# Shaping a minibinder for a TubC docking domain

The starting design is a 65-residue minibinder that lays its first helix and two loops against a TubC N-terminal docking domain-containing protein from an Actinomycetota bacterium. All structures and binding outcomes here come from computation, not measurement.

Target sequence: MKARDLVADLRRRGVELVPDGDRVIVDAPAGVIDERVRELLAENKPAIVKLLQWERRKRREADRMGLVIEWAKERGWIALHYPTTGEWHHVRASECLPWVVDAAKARARQQGRGRG

Starting binder: QSFEEIYSLILQPGAVYQLPNGLYLIKDDPEPDNPTEEERAEIRRKRRLVPVGEIDGRTVYRKSQ

This is the structural model for those sequences.
Amino acid sequence: MKARDLVADLRRRGVELVPDGDRVIVDAPAGVIDERVRELLAENKPAIVKLLQWERRKRREADRMGLVIEWAKERGWIALHYPTTGEWHHVRASECLPWVVDAAKARARQQGRGRG
Amino acid sequence: QSFEEIYSLILQPGAVYQLPNGLYLIKDDPEPDNPTEEERAEIRRKRRLVPVGEIDGRTVYRKSQ
């Protein structure tokens, strides 16, 4: 089983995974982390850490570039705005890294807030 | 090619994206978890991708039919 597939499956089940050096912090709903899942996490730990660190580097670089990520008008699409060039790009949410979808959700919540 | 720089940060490994010339690429990353050849074959089949050449050592595709 590939680390990418395991991480995707766990995320679908509501598990949060955060890299912490050579470790991974796991925050999961009750009952999701059973004996089999623990074995899989242990078997794949180095690959999972590497994948999560890679995702974090991508997010950090996008932030450094000032890339703006929001939901597009079309359902299931994300709009990317790069203010430096004025470029707009539209991509299917299903083709995006999970952190990108999370960023679009966070921006939608931020825009929906009135006074605190 | 500023859009490829942006896409390299945003898209999952194995994502299919279109170049300005209308041809397609399958996203590939040096590390980690690039698609296996079996997975690439599945992507080609499901997305109806036909190889038509190479750009910078990367296979480019058109859609079939």
């Amino acid at each position: 089983m590939k680390a990418r597939d395991l991480v995707a499956d766990l995320r679908r089940r509501g598990v949060e995974l955060v890299p912490d050096g050579d470790r991974v912090i796991v925050d999961a709903p009750a009952g999701v982390i059973d004996e089999r899942v623990r074995e899989l996490l242990a078997e794949n730990k180095p690959a999972i850490v590497k994948l999560l660190q890679w995702e974090r580097r991508k997010r950090r670089e996008a932030d450094r570039m000032g890339l703006v990520i929001e939901w597009a008008k079309e359902r299931g699409w994300i709009a990317l705005h790069y203010p430096t060039t004025g470029e707009w790009h539209h991509v299917r949410a299903s083709e995006c890294l999970p952190w990108v979808v999370d960023a679009a959700k966070a921006r939608a919540r931020q825009q929906g807030r009135g006074r605190g | 090619q500023s859009f490829e720089e942006i896409y390299s940060l945003i898209l999952q490994p194995g994502a299919v994206y279109q170049l300005p010339n209308g041809l397609y690429l399958i996203k590939d990353d040096p590390e980690p978890d690039n698609p296996t050849e079996e997975e690439r074959a599945e992507i080609r089949r499901k997305r109806r991708l036909v190889p038509v050449g190479e750009i910078d050592g990367r296979t480019v595709y058109r859609k079939s039919q």

Binder helix 1 rests on a largely nonpolar patch, where its I10 meets target L67, L80, C96, W99 and V100. The loop that follows runs along target residues 94–97, a later loop lies over target L51 and W54, and helix 2 supplies salt bridges. Every mutation is in the binder, and each variant is compared with the current lead, initially this design.

## Helix 1 and the salt bridges of helix 2

With L9->F, I10->M and E31->D, is binding to the target tightened or loosened?

Prediction: Greatly loosened, by the look of it. No reliable binding arrangement emerges. In the current lead, L9 fits against target K58, E61 and A62, I10 fills the nonpolar patch, and the E31 backbone hydrogen-bonds to target W54. Reshaping two adjacent helix side chains may spoil the fit.

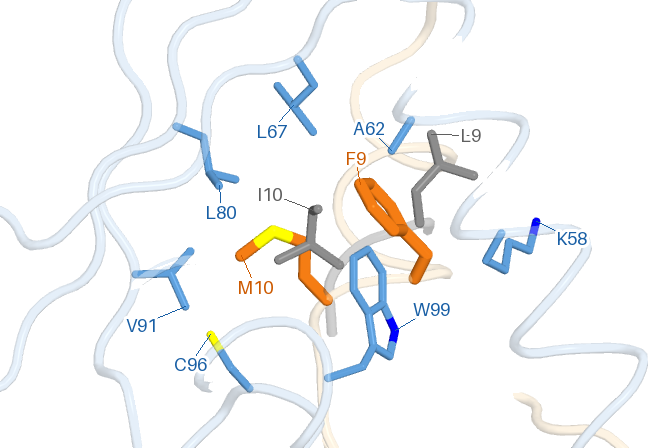
L9->F and I10->M near target K58, A62, L80 and W99, with old side chains gray, new ones orange and target residues blue. Each close-up shows one of several predicted models, with close polar atoms joined by dashes; the text goes by what most predictions agree on, which may be fewer bonds.

Is binding diminished in the variant with Q12->E, V16->F and R47->E?

Prediction: Yes, diminished. Loop residue 12 gains a salt bridge to target R4 but gives up its side-chain hydrogen bonds to the backbone of target S94 and C96, which glutamate cannot donate. R47's salt bridge to target E95 goes too, as does V16's marginal contact there. Added negative charge probably suits this acidic spot poorly.

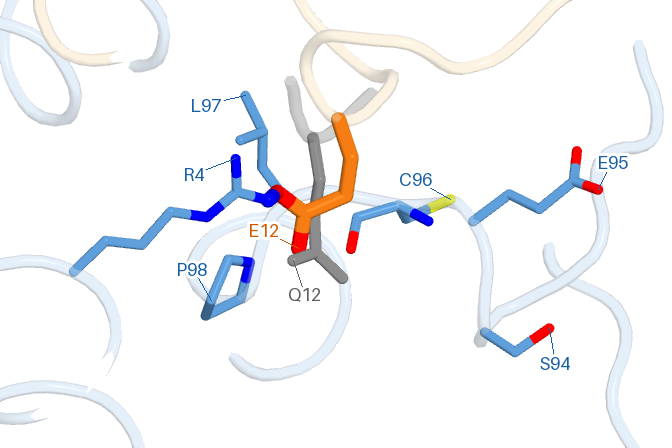
Q12->E beside target R4 and residues 94–98.

What would you expect F3->M, E39->N and R47->Y to do to binding strength?

Prediction: Probably weaken it. M3 sits more firmly on target H89, but helix 2 loses its salt bridges, from E39 to target K2 and R4 and from R47 to target E95. Neutral replacements cannot pair with those charges, which may explain the loss.

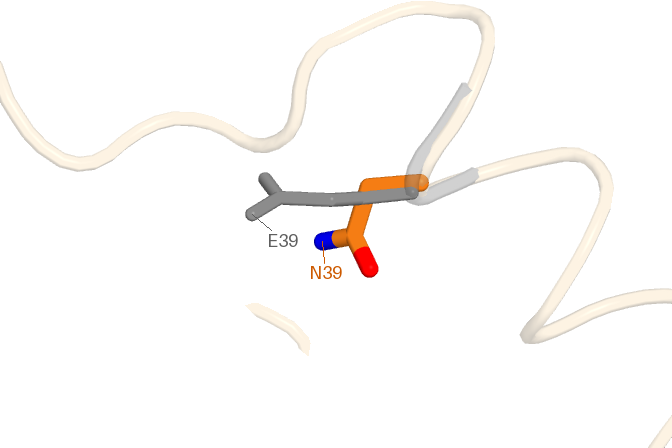
E39->N, with the old binder laid onto the new pose and no target residue near enough to draw.

Do I10->T and L11->F tighten or loosen binding?

Prediction: They appear to loosen it. The smaller, more polar T10 keeps the backbone hydrogen bond to target L97 but no longer reaches target L67, C96 or W99. F11 adds contact with target C96, seemingly too little to make up for an underfilled patch.

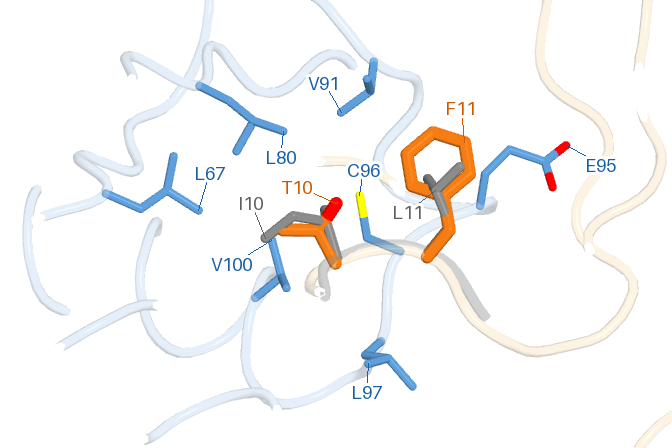
I10->T and L11->F among target L67, L80, V91, C96 and V100.

## The loops and the nonpolar patch

Is binding diminished in the N34->F variant?

Prediction: No, it is about the same. This loop position trades a backbone hydrogen bond to target K2 for contact with target R4, while neighboring D33 loses a backbone hydrogen bond to that arginine. The exchange looks even, and the current lead stays.

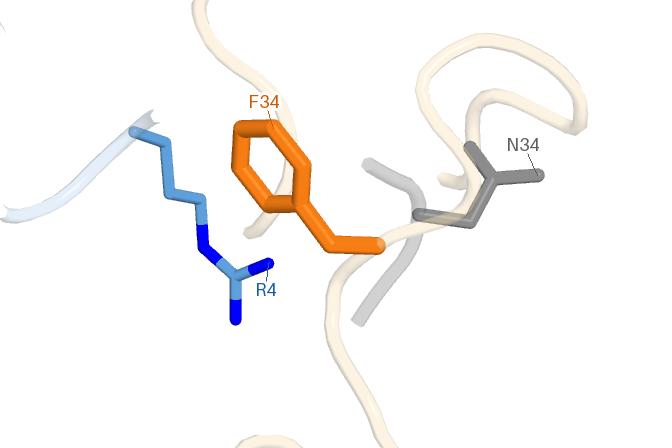
N34->F next to target R4.

What are F3->I, L9->F and L11->M likely to do to binding?

Prediction: Weaken it severely. The model cannot place this binder with confidence. Before, F3 grazes target H89, L9 meets the target helix bearing K58, and L11 rests on target V91 and E95. Both variants containing L9->F lack a dependable pose, so its bulky ring is a suspect, though never tested alone.

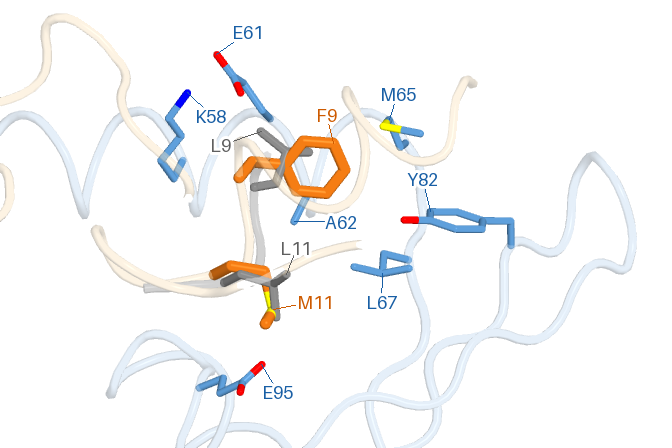
L9->F and L11->M near target K58, E61, A62 and E95.

With I10->L, Q12->L and V16->A, is binding tighter or looser?

Prediction: Looser, it seems. L10 loses contact with target C96, and nonpolar L12 cannot make glutamine's side-chain hydrogen bonds to target S94 and C96. A16, like valine, only brushes target E95. Poorer fit or lost hydrogen bonds could be responsible.

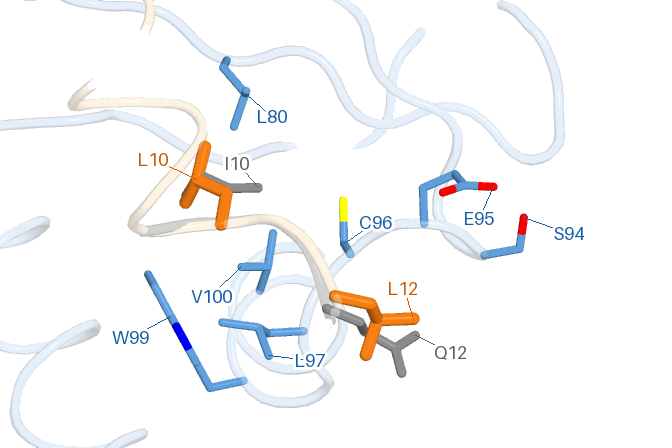
I10->L and Q12->L near target L80, S94, C96 and W99.

Does P32->Y diminish binding?

Prediction: No, it enhances it. Tyrosine keeps proline's contacts with target L51 and W54 and also reaches target R4. Nearby, D29 gains a hydrogen bond to target W54, while E31 swaps its own for a salt bridge to target R57. A broad aromatic ring plausibly covers this surface better. This variant becomes the current lead.

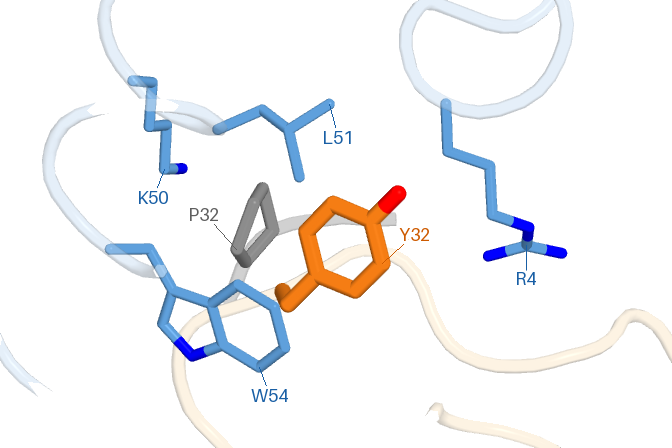
P32->Y with target R4, K50, L51 and W54.

How would you expect L9->Y and Y32->M to affect binding?

Prediction: They probably weaken it. Y9 contacts target M65 in place of K58, and M32 keeps target L51 and W54 but loses R4. Either a ring at position 9 or the lack of one at 32 could be the cause.

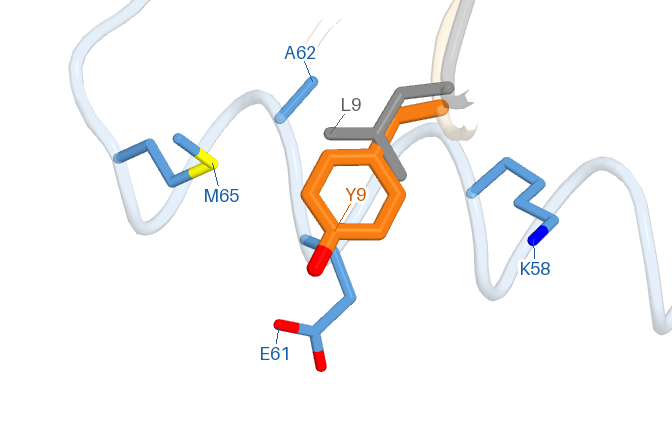
L9->Y beside target K58, E61, A62 and M65.

## Around target H89, E95 and W54

With Y7->F and Q12->K, is binding tightened or loosened?

Prediction: Tightened, by the look of it. Without its hydroxyl, residue 7 loses a hydrogen bond to target H89 but stays against it, touching target L80 instead of V91. K12 keeps the hydrogen bond to the target S94 backbone, drops the one to C96 and lies along E95, whose charge may favor lysine. Neither mutation can be credited separately, and both enter the current lead.

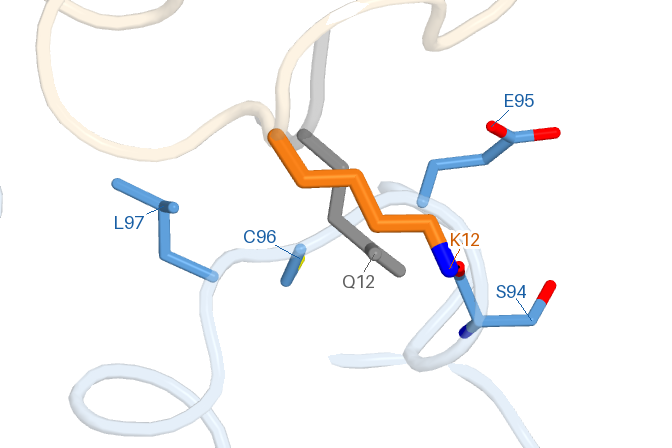
Q12->K along target S94, E95, C96 and L97.

Is binding diminished in the F3->L variant?

Prediction: Yes, sharply. L3 still touches target H89, but F7 no longer does, and V16 loses a backbone hydrogen bond to target E95. The F3 ring may help seat the helix, although these contact changes hardly explain so large a drop.

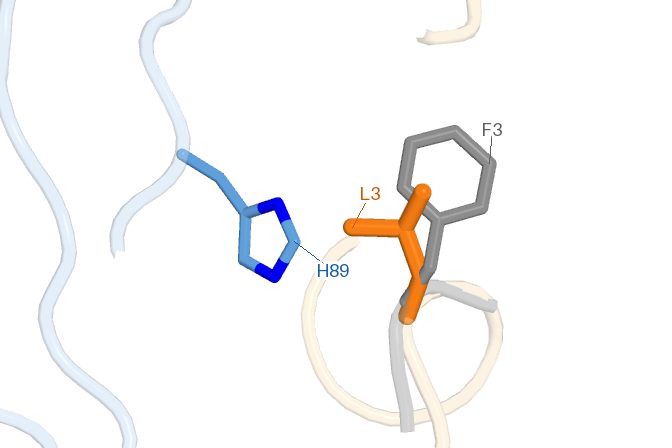
F3->L next to target H89.

What would you expect from K27->Y, E31->D and D33->E?

Prediction: Probably stronger binding. Y27, on strand 2, removes a positive charge near target K58. Yet the loop loses salt bridges from position 31 to target R57 and from 33 to target R4. Relief of repulsion may outweigh them, but the contacts leave this unsettled. All three mutations join the current lead.

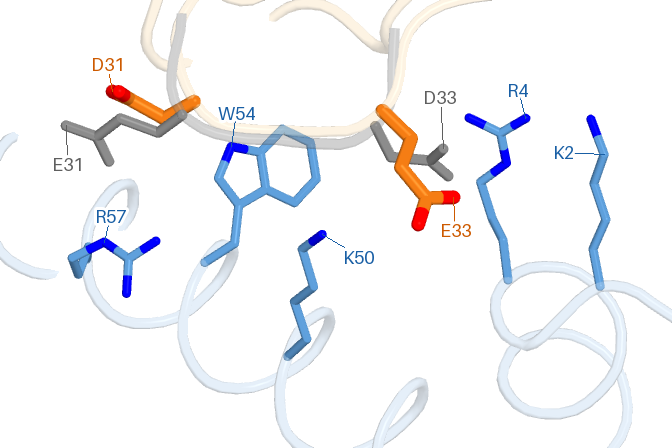
E31->D and D33->E near target K2, R4, W54 and R57.

Do I6->T, L9->E and L11->G tighten or loosen binding?

Prediction: They appear to loosen it drastically, leaving no trustworthy pose. In the current lead, I6 lies against target L67 and Y82, L9 against K58, E61 and A62, and L11 against E95. The variant strips nonpolar surface from all three positions and may put like charges together at target E61.

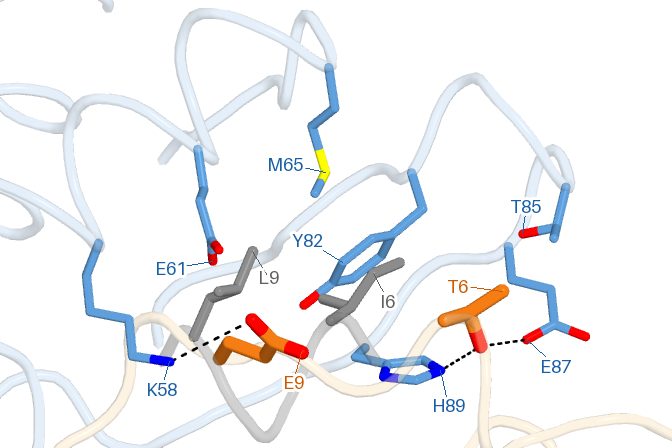
I6->T and L9->E near target K58, E61, M65 and Y82.

Is binding diminished with F3->L, I10->M and D31->W?

Prediction: Yes, greatly. L3 stays on target H89, M10 exchanges target L67 and C96 for I69, and W31 settles against target W54. F3->L alone brings a similarly large predicted loss, so the other mutations are hard to judge.

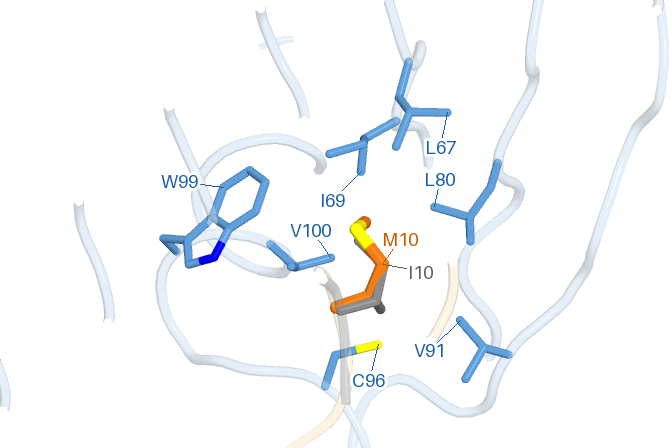
I10->M among target L67, I69, L80, C96 and W99.

What might F3->M, S8->N and E39->P do to binding strength?

Prediction: Probably weaken it a great deal. M3 still meets target H89, and N8 keeps the backbone hydrogen bond to target K58. However, P39 forfeits the salt bridge to target K2, and Y32 slips off target L51. Proline may distort helix 2, and losing the F3 ring may contribute.

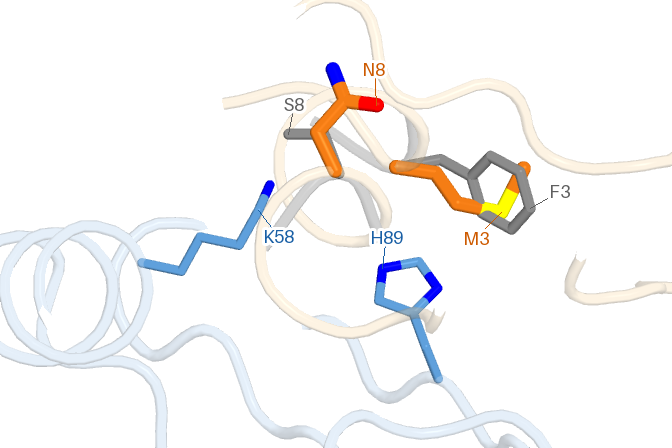
F3->M and S8->N with target H89 and K58.

## The loop contacts near target R4

With K12->L and Y32->D, is binding tighter or looser?

Prediction: Looser, apparently. L12 adds contact with target R4 but loses the hydrogen bond to the target S94 backbone. D32 forms a salt bridge with target R4 and stays on W54, but leaves L51. Either loss could matter.

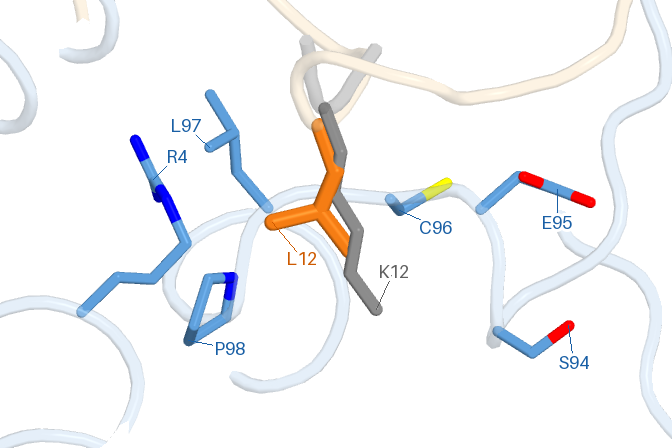
K12->L beside target R4 and residues 94–98.

Is binding diminished by Y32->D alone?

Prediction: Yes, diminished. Aspartate again pairs with target R4 and keeps W54 while giving up L51. Covering this nonpolar surface seems to be worth more than the salt bridge.

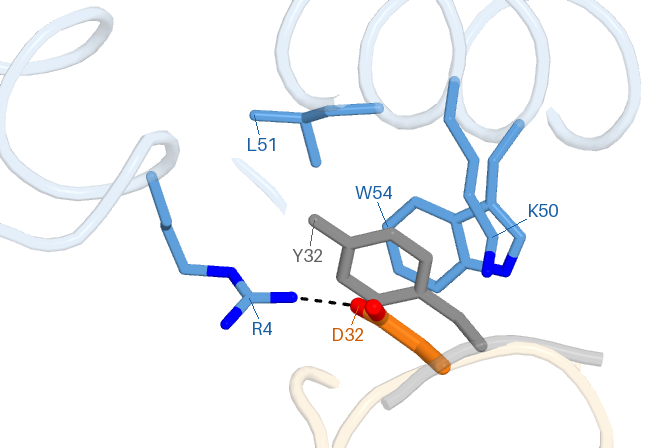
Y32->D with target R4, K50, L51 and W54.

## What this target favors

The best design carries Y7->F, Q12->K, K27->Y, E31->D, P32->Y and D33->E. It is predicted to bind far better than the start, with a confidently modelled interface.

Final binder: QSFEEIFSLILKPGAVYQLPNGLYLIYDDPDYENPTEEERAEIRRKRRLVPVGEIDGRTVYRKSQ

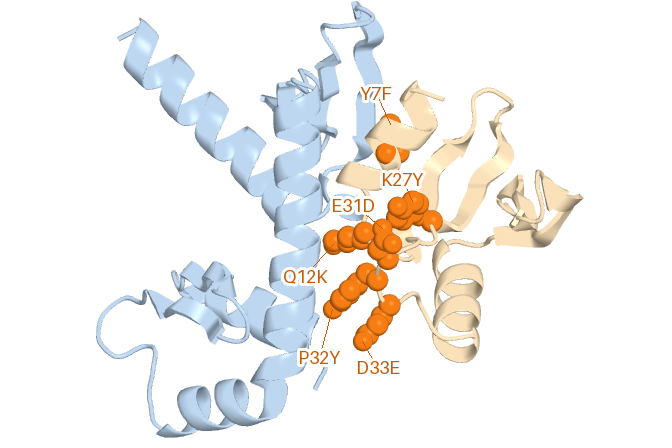
The whole final complex, with the target pale blue, the binder pale orange and side chains that differ from the start as orange spheres.

The predictions favor a nonpolar face on binder helix 1: F3 and F7 against target H89, I6 on L67 and Y82, L9 on the K58 helix, and I10 filling the central patch. In the loops, they favor a hydrogen-bond donor such as lysine at 12, beside target S94 and E95, and tyrosine at 32, over target L51 and W54. Binder E39 and R47 appear worth keeping for their salt bridges to target K2 and E95.

The clearest mutations to avoid are F3->L and Y32->D, each unfavorable alone in the predictions. Replacing L9 or I10, putting leucine or glutamate at 12, or keeping a positive charge at 27 also looks less favorable, though that evidence comes only from combined mutations.